# A nanobody against a bacterial SWIM-type domain-containing protein

A tryptophan, set in a loop beside a helical stretch of mixed charged and greasy side chains, was the most distinctive residue of this site. The target was a bacterial SWIM-type domain-containing protein, possibly just one domain of it, and the binder was a 119-residue nanobody. All structures and binding outcomes here were computed, and none was measured.

Target sequence: MLTQPIPEVTSGDVDRVVRRDFPEEKHAEVLEILSVYGRESWQCGEDRVRLAALKLADGDVGKLRGEIDRAVLDYHGVISGAEYPGYAVEVGCCGLPMDDEHCEHAAHAKEVIDDDWRQYRVWLEG

Starting nanobody: QVKLEESGGGLVQAGRSLRLSCAASEHNGIILAMGWFRQAPGKERESVAVIRISNGSTSYADSVKGRFTISRDNAKKTLYLQMNSLKPEDTAVYYCAADVYDNTYEVSWGQGTQVTVSS

Co-folded model of the target and the binder:
């Protein structure tokens, strides 16, 4: 069975990425936007979800607000889009379980997962 | 982007019920999640209830848990919010929202429907 590694991240990683990707004059606004996620008990994984939203925003405050709105509705799409974008497009897009006999994408799933993990680690640590 | 149209709002007495509906237009994407949000005057918009389409899992704000029920008719692509035991504190504009996998980065929002609960 194939698995997708889960990044182990902290609020320190969030702070570092905010400082890296946004000019200082935007930091207060960025932090305010990030705080919208996590207000309800089902909104788990605050640091992980916030980093995913930051990655997808790519330094754009408007995009960040959009990704946080998506996370509040359902955080799973934000996480998958940031952490495993290749898997979401090339393997998961068929709508079938990975091990379903009708899924034609399973043959390269391991390579796609490994590539996704590498791109996320590079982005996170850069 | 999917177009969402809410209906069912109105003026009701405390303790009574309302059912909100949200119709989704024809669209090219897969709806991943839908939800109801609300905004009272002078307050921030807050989540009320959400449903993940893949497995039907639901989540509710603590303030409405046990009183409100979110549901969806997959055949009609219609989202519902059954609101029982309404309180004056539930007075707000209620918005339907959808996350559609269509390569946009924006949640689709309805226009809102007013719910007013009188004591």
């Amino acid at each position: 069975m194939l698995t997708q590694p889960i990044p182990e991240v902290t609020s320190g990683d969030v702070d570092r990425v905010v400082r890296r990707d946004f000019p200082e004059e935007k930091h207060a606004e960025v932090l305010e936007i990030l705080s919208v996620y996590g207000r309800e008990s089902w909104q788990c994984g605050e640091d992980r979800v916030r980093l995913a939203a930051l990655k997808l925003a790519d330094g754009d405050v408007g995009k960040l607000r959009g990704e946080i709105d998506r996370a509040v509705l359902d955080y799973h799409g934000v996480i998958s889009g940031a952490e495993y974008p290749g898997y979401a497009v090339e393997v998961g897009c068929c709508g079938l379980p990975m091990d379903d006999e009708h899924c034609e994408h399973a043959a390269h799933a391991k390579e796609v997962i490994d590539d996704d993990w590498r791109q996320y680690r590079v982005w996170l640590e850069g | 982007q999917v177009k969402l149209e809410e209906s069912g709002g109105g003026l009701v007495q405390a303790g009574r019920s309302l059912r909100l509906s949200c119709a989704a237009s024809e669209h090219n994407g897969i709806i991943l999640a839908m939800g109801w949000f609300r905004q009272a005057p002078g307050k921030e918009r807050e989540s009320v209830a959400v449903i993940r389409i893949s497995n039907g899992s639901t989540s509710y704000a603590d303030s409405v848990k046990g009183r409100f029920t979110i549901s969806r008719d997959n055949a009609k692509k219609t989202l519902y919010l059954q609101m029982n035991s309404l309180k004056p504190e539930d007075t707000a504009v209620y918005y339907c929202a959808a996350d559609v996998y269509d390569n946009t980065y924006e949640v689709s929002w309805g226009q809102g429907t007013q719910v007013t609960v009188s004591s």

Numbering runs sequentially along each chain, without an antibody scheme. Every substitution was in the nanobody, and each variant was built on and compared with the parent, meaning the best design up to that point.

## CDR1, CDR2 and the target's Leu73 to His76

The first variant was p.Ala33Gly/p.Met34Val/p.Arg52Glu. In CDR1, Ala33 had rested on the target's Leu73 and Asp74, and Met34 had grazed Leu73. In CDR2, Arg52 had packed against and hydrogen-bonded to the target's His76. This form was predicted to perform far worse than the parent, and no reliable pose emerged. Putting an acid near the target's Asp74 while trimming the contact with Leu73 could explain that, though the substitutions were not tested separately.

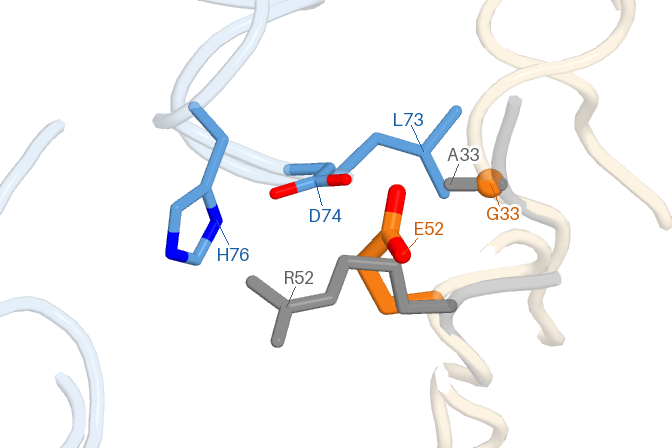
Close-up of p.Arg52Glu/p.Ala33Gly laid onto the parent's pose near Leu73, Asp74 and His76, with old side chains gray, new ones orange and target residues blue. Dashes in these pictures mark polar contacts in a single prediction; the description keeps to bonds found in a majority of the models.

## CDR3 and the target's Arg70

In p.Ile30Thr/p.Tyr105His, Ile30 had made no consistent contact, while Tyr105 had brushed the target's Gly66, Glu67 and Arg70. The predicted result was an improvement, and this became the parent. His105 packed against the target's Glu67 and hydrogen-bonded to it, although the binder's Asp99 came off Leu73. The smaller polar ring may have suited this charged surface, but Thr30, still without a steady contact, could also have contributed.

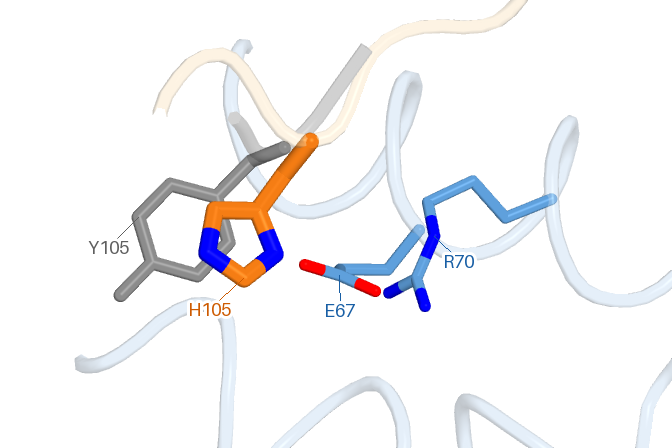
Close-up of p.Tyr105His with the target's Glu67 and Arg70.

Next came p.Asp99Glu/p.His105Ser/p.Val107Tyr. Asp99 had formed a salt bridge with the target's Arg70, His105 had held Glu67, and Val107 had sat against Asp69, Arg70 and Leu73. The combination was predicted to reduce affinity sharply, and it yielded no convincing complex. A tyrosine may have been too large for the valine's place against the helix, and serine probably lacked histidine's reach.

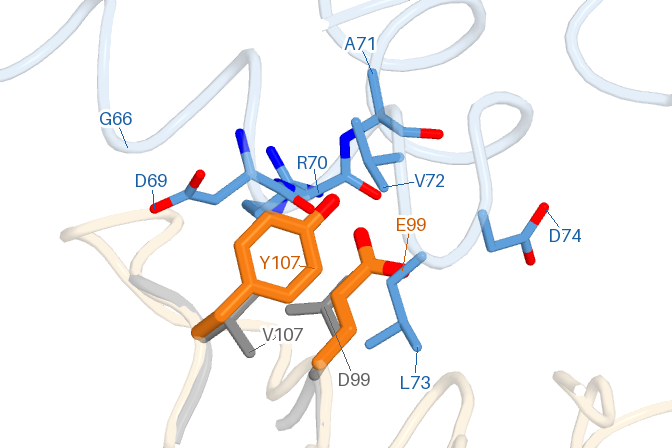
Close-up of p.Val107Tyr/p.Asp99Glu laid onto the parent's pose, with target residues including Asp69, Arg70 and Leu73.

## The Trp42 loop and the helical face beside it

The single substitution p.Ser59Trp replaced a CDR2 serine that had leaned on the target's Trp42. Given this change, the model expected diminished binding. Trp59 touched the target's Trp42 and His76, the binder's Asp62 gained a hydrogen bond to Ser41, and Asp99 regained Leu73, but Ala33 lost Leu73. The large ring may have disturbed how the nanobody sat, although the contacts gave no clear explanation.

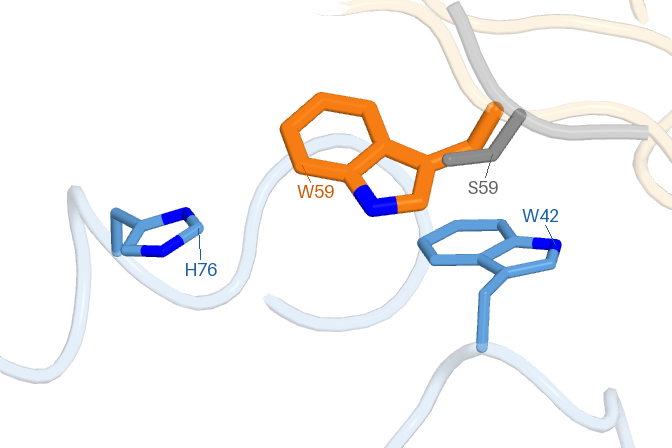
Close-up of p.Ser59Trp with the target's Trp42 and His76.

The variant p.Gly29Ala/p.Asn55Asp/p.Asp99Glu changed two residues without steady contacts, along with the aspartate paired with the target's Arg70. It was predicted to perform better than the parent and took its place. Glu99 kept the salt bridge and also reached the target's Asp74, despite their like charges. Elsewhere, the binder's Ser47 hydrogen-bonded to the target's Gln43, and Asp62 to Ser41 and, through a backbone bond, Glu40, while Arg52 lost a salt bridge to Asp74.

Glutamate's extra length may have let the loop side settle more closely, but Ala29 and Asp55, still out of contact, shared the credit. The result also suggested that Glu99 had not by itself caused the earlier loss with Ser105 and Tyr107.

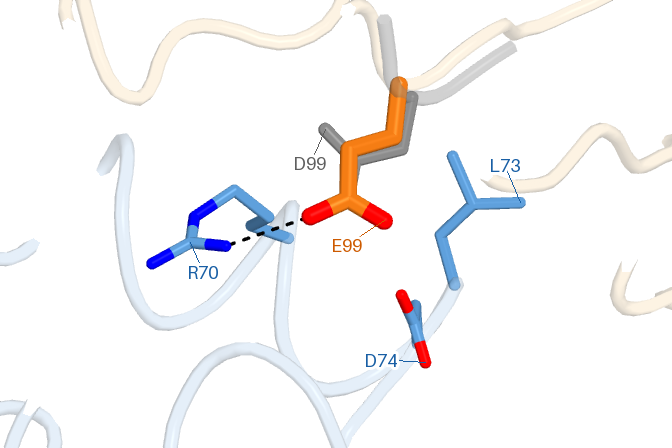
Close-up of p.Asp99Glu with the target's Arg70, Leu73 and Asp74.

In p.Arg52His/p.Ala97Trp/p.Glu99Asp, Arg52 had bonded to the target's His76, Ala97 had only just reached Leu73, and Glu99 had spanned Arg70 and Asp74. The prediction was a major setback, with no dependable pose. Aspartate had been workable at 99 before, so suspicion fell more on the shortened residue 52 and the bulky tryptophan near the target's Leu73.

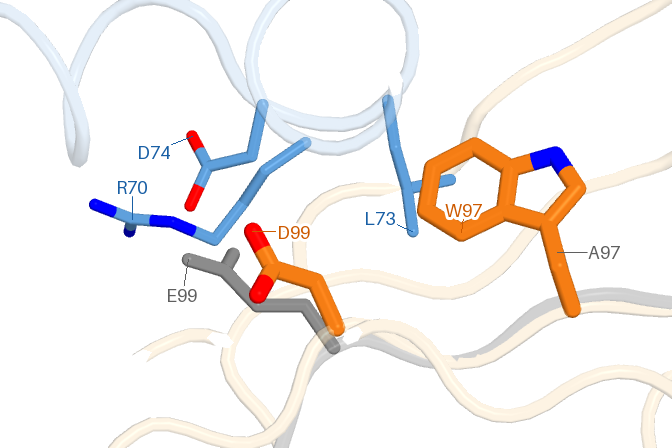
Close-up of p.Glu99Asp/p.Ala97Trp laid onto the parent's pose near the target's Arg70, Leu73 and Asp74.

The pair p.Val50Ile/p.Ser59Phe enlarged two residues lying on the target's Trp42, with Val50 also touching Leu73. It was predicted to reduce affinity. Ile50 added a contact with the target's Val72 and Phe59 stayed on Trp42. The binder's His105 gained a backbone hydrogen bond to Arg70, but the bonds from Ser47 to Gln43 and from Arg52 to His76 disappeared. As with Trp59, added bulk seemed to cost contacts elsewhere.

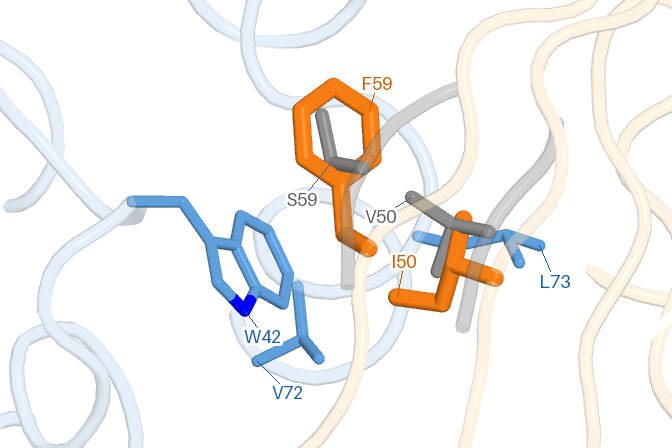
Close-up of p.Val50Ile/p.Ser59Phe with the target's Trp42, Val72 and Leu73.

The substitutions in p.Leu32Ile/p.Ser59Thr/p.Val107Ile were all conservative. Leu32 had grazed the target's Asp74, Ser59 had touched Trp42, and Val107 had contacted Asp69, Arg70 and Leu73. The model expected greatly diminished binding. Ile32 and Thr59 kept their partners, but Ile107 lost the target's Asp69, Val50 lost Trp42, and Ser47 lost Gln43. The binder's Glu44 switched its salt bridge from the target's Arg39 to Arg65 and came against Glu32. Such scattered changes suggested a close fit with little room even for an added methyl group.

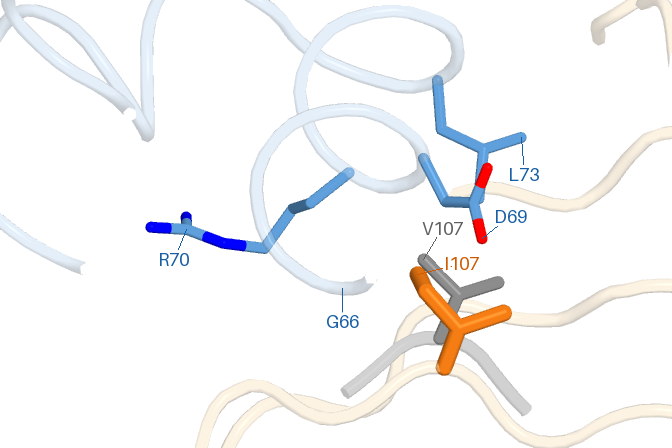
Close-up of p.Val107Ile with the target's Gly66, Asp69, Arg70 and Leu73.

## The CDR3 loop and the residues around the target's Leu73

With p.Asn103Gly, a CDR3 residue that had no steady target contact lost its side chain. This form was predicted to perform better than the parent and was carried forward. Gly103 made no steady contact either, and His105 actually let go of the target's Glu67, so the contacts did not explain the gain. Glycine may have eased a turn in the loop.

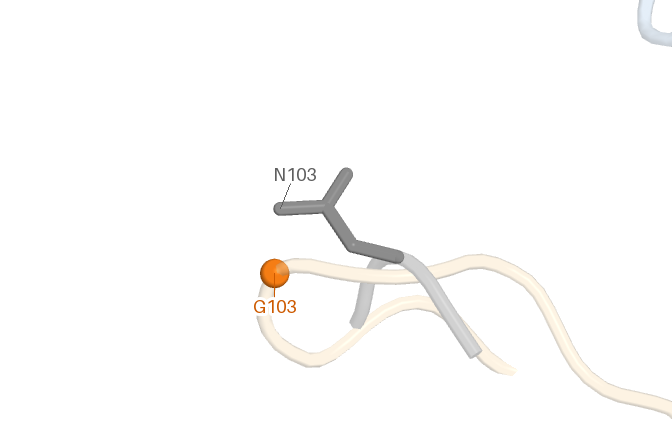
Close-up of p.Asn103Gly, with no target residue near enough to be drawn.

In p.Leu32Ala/p.Gly35Arg, the original residues had lightly touched the target's Asp74 and Leu73, respectively. The computed outcome was a severe setback, and the complex could not be placed with confidence. Position 35 usually lies on a nanobody's sheet face, where a long, charged arginine would probably have crowded the target's greasy Leu73. Shortening Leu32 may also have loosened CDR1.

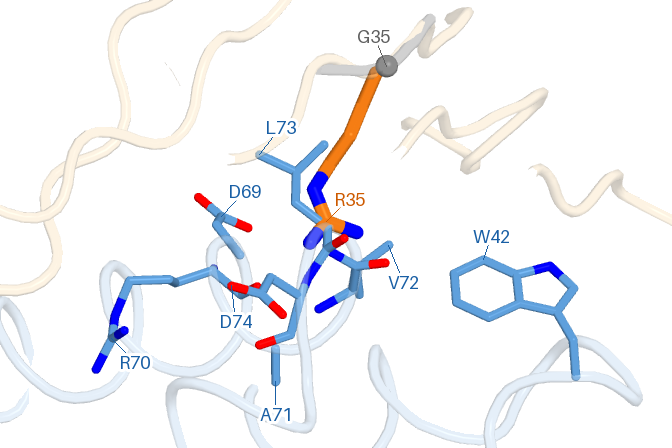
Close-up of p.Gly35Arg laid onto the parent's pose, with target residues including Trp42, Val72 and Leu73.

The substitution p.Ala98Leu enlarged a residue at the base of CDR3 that had just brushed the target's Leu73. It was predicted to reduce affinity. Leucine made no more of that contact than alanine had, and the binder's Arg52 lost its bond to the target's His76. The extra volume probably nudged the neighboring loops without adding useful packing.

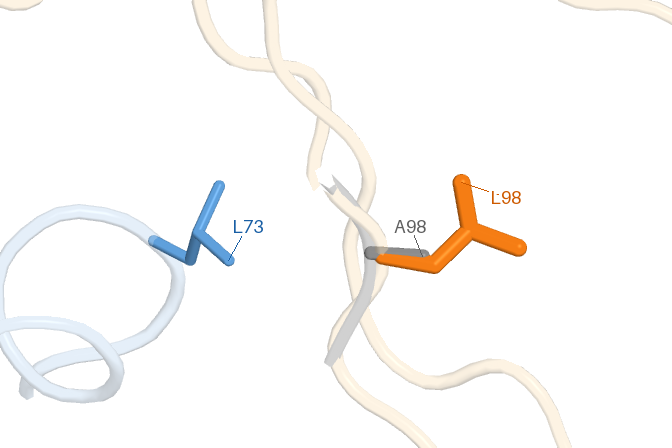
Close-up of p.Ala98Leu with the target's Leu73.

The variant p.Leu32Asp/p.Ala97Asp/p.Ala98Gly altered the leucine at the edge of the target's Asp74 and both alanines bordering Leu73. The model expected much weaker binding and found no trustworthy pose. Plausibly, Asp32 repelled the target's Asp74, Asp97 brought a charge into nonpolar surroundings, and Gly98 loosened the base of CDR3.

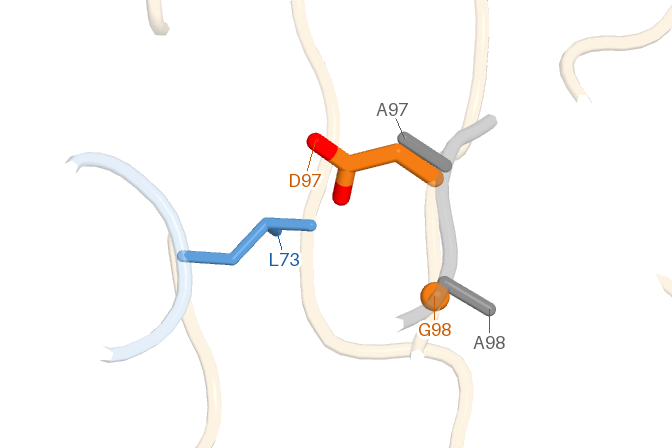
Close-up of p.Ala97Asp/p.Ala98Gly laid onto the parent's pose near the target's Leu73.

## CDR2 and the polar contacts at the target's His76 and Arg70

In p.Leu32Tyr/p.Val50Ile/p.Arg52Ser, Leu32 had skimmed the target's Asp74, Val50 had bridged Trp42 and Leu73, and Arg52 had bonded to His76. This form was predicted to perform far worse than the parent. The pose shifted, with Tyr32 on the target's Arg70, Ile50 on Leu73 and Tyr75, and Ser52 hydrogen-bonded to Asp74. The binder's Phe37 traded Val72 for Trp42, and Glu44 lost its salt bridge to Arg39. The new contacts apparently did not make up for the old arrangement.

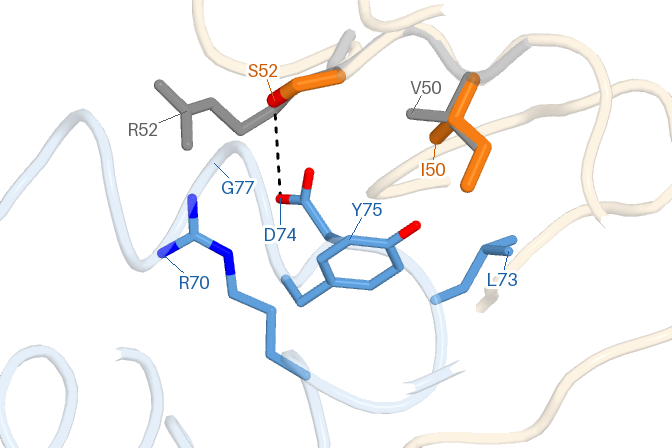
Close-up of p.Val50Ile/p.Arg52Ser, with the parent laid onto the new pose and target residues including Leu73, Asp74 and Tyr75.

The variant p.Ala33Leu/p.Arg52Gln/p.His105Tyr replaced residues that had contacted the target's Leu73, His76 and Arg70, in that order. The prediction was a large setback, without a credible pose. Tyr105 had been tolerated in the starting design, so crowding by Leu33 or the loss of Arg52's reach and charge seemed likelier causes.

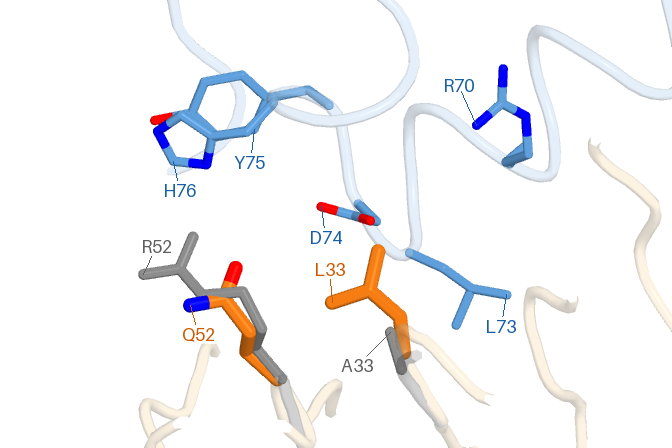
Close-up of p.Ala33Leu/p.Arg52Gln laid onto the parent's pose, with target residues including Leu73, Asp74 and His76.

On its own, p.Glu99Asn removed the acid that had paired with the target's Arg70 and lain close to Asp74. It was predicted to reduce affinity. Asn99 still touched Arg70 but formed no salt bridge, the pose moved, and the binder's Arg45 and Trp109 both lost the target's Asp69. The attraction to Arg70 probably mattered more than any repulsion from Asp74, although the side chain was also shortened.

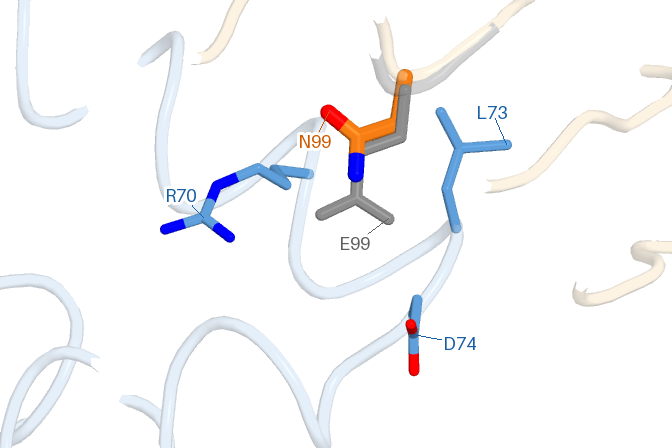
Close-up of p.Glu99Asn with the target's Arg70, Leu73 and Asp74.

## The sheet face over the target's Leu73 and Trp42

Both residues replaced in p.Met34Tyr/p.Gly35Arg had been in marginal contact with the target's Leu73. The model expected greatly diminished binding, and no reliable complex formed. This echoed the earlier Arg35 variant and supported a lack of room there. However, position 34 normally points into the nanobody's core, so tyrosine could also have strained the fold.

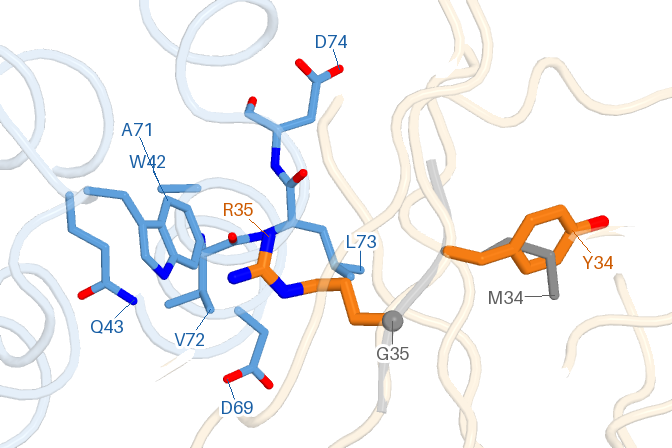
Close-up of p.Gly35Arg/p.Met34Tyr laid onto the parent's pose, with target residues including Trp42, Val72 and Leu73.

In p.Val50Met/p.Arg52Gln, Val50 had packed on the target's Trp42 and Leu73, and Arg52 had hydrogen-bonded to His76. This form was predicted to perform far worse than the parent, and its pose was uncertain. Methionine may have overfilled the valine's space, while glutamine may have been too short to stand in for arginine.

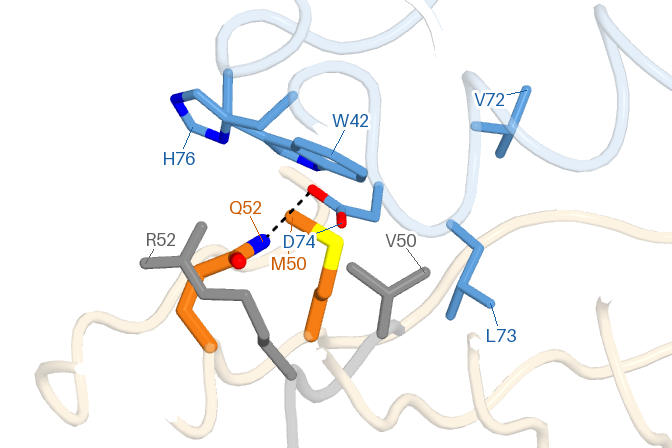
Close-up of p.Val50Met/p.Arg52Gln with target residues including Trp42, Leu73 and His76.

## The whole interface

The best design overall was the p.Asn103Gly variant, which differed from the start by p.Gly29Ala/p.Ile30Thr/p.Asn55Asp/p.Asp99Glu/p.Asn103Gly/p.Tyr105His. It was predicted to bind far better than the starting nanobody, with a confidently modelled interface.

Final nanobody: QVKLEESGGGLVQAGRSLRLSCAASEHNATILAMGWFRQAPGKERESVAVIRISDGSTSYADSVKGRFTISRDNAKKTLYLQMNSLKPEDTAVYYCAAEVYDGTHEVSWGQGTQVTVSS

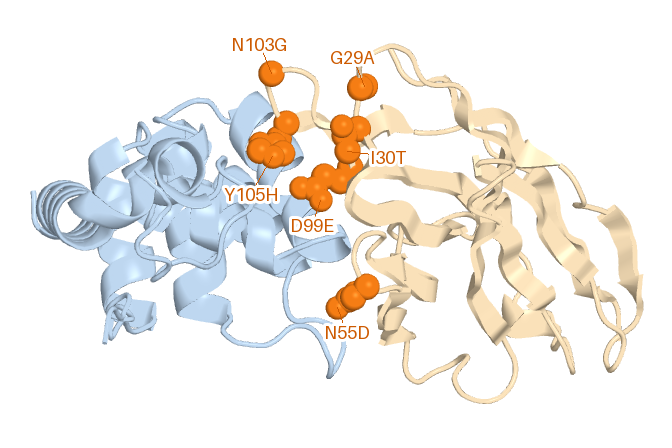
The whole final complex, with the target pale blue, the binder pale orange and the side chains that differ from the start shown as orange spheres.

The predictions favored a compact, nonpolar surface over the target's Leu73, supplied by the binder's Ala33, Phe37, Val50 and Val107, with small residues nearby at 35, 97 and 98. The target's Trp42 was best met by Val50 and a small Ser59. Every variant that enlarged position 33, 35, 50, 59, 97, 98 or 107 fared worse, though only 59 and 98 were tested alone.

Around that center, the predictions favored an acid at binder position 99, glutamate in the best design, for the target's Arg70, with His105 alongside. They also favored keeping Arg52 for the target's His76, although it was only ever replaced together with other residues. The framework completed the modelled interface, with Arg45 and Trp109 on the target's Asp69, Glu44 on Arg39, Ser47 on Gln43, and Asp62 on Glu40 and Ser41. Positions without steady contacts, notably 103, offered room for change. What the predictions disfavored was extra bulk near the target's Leu73 and Trp42, new charges beside Leu73, and removal of the acid facing Arg70.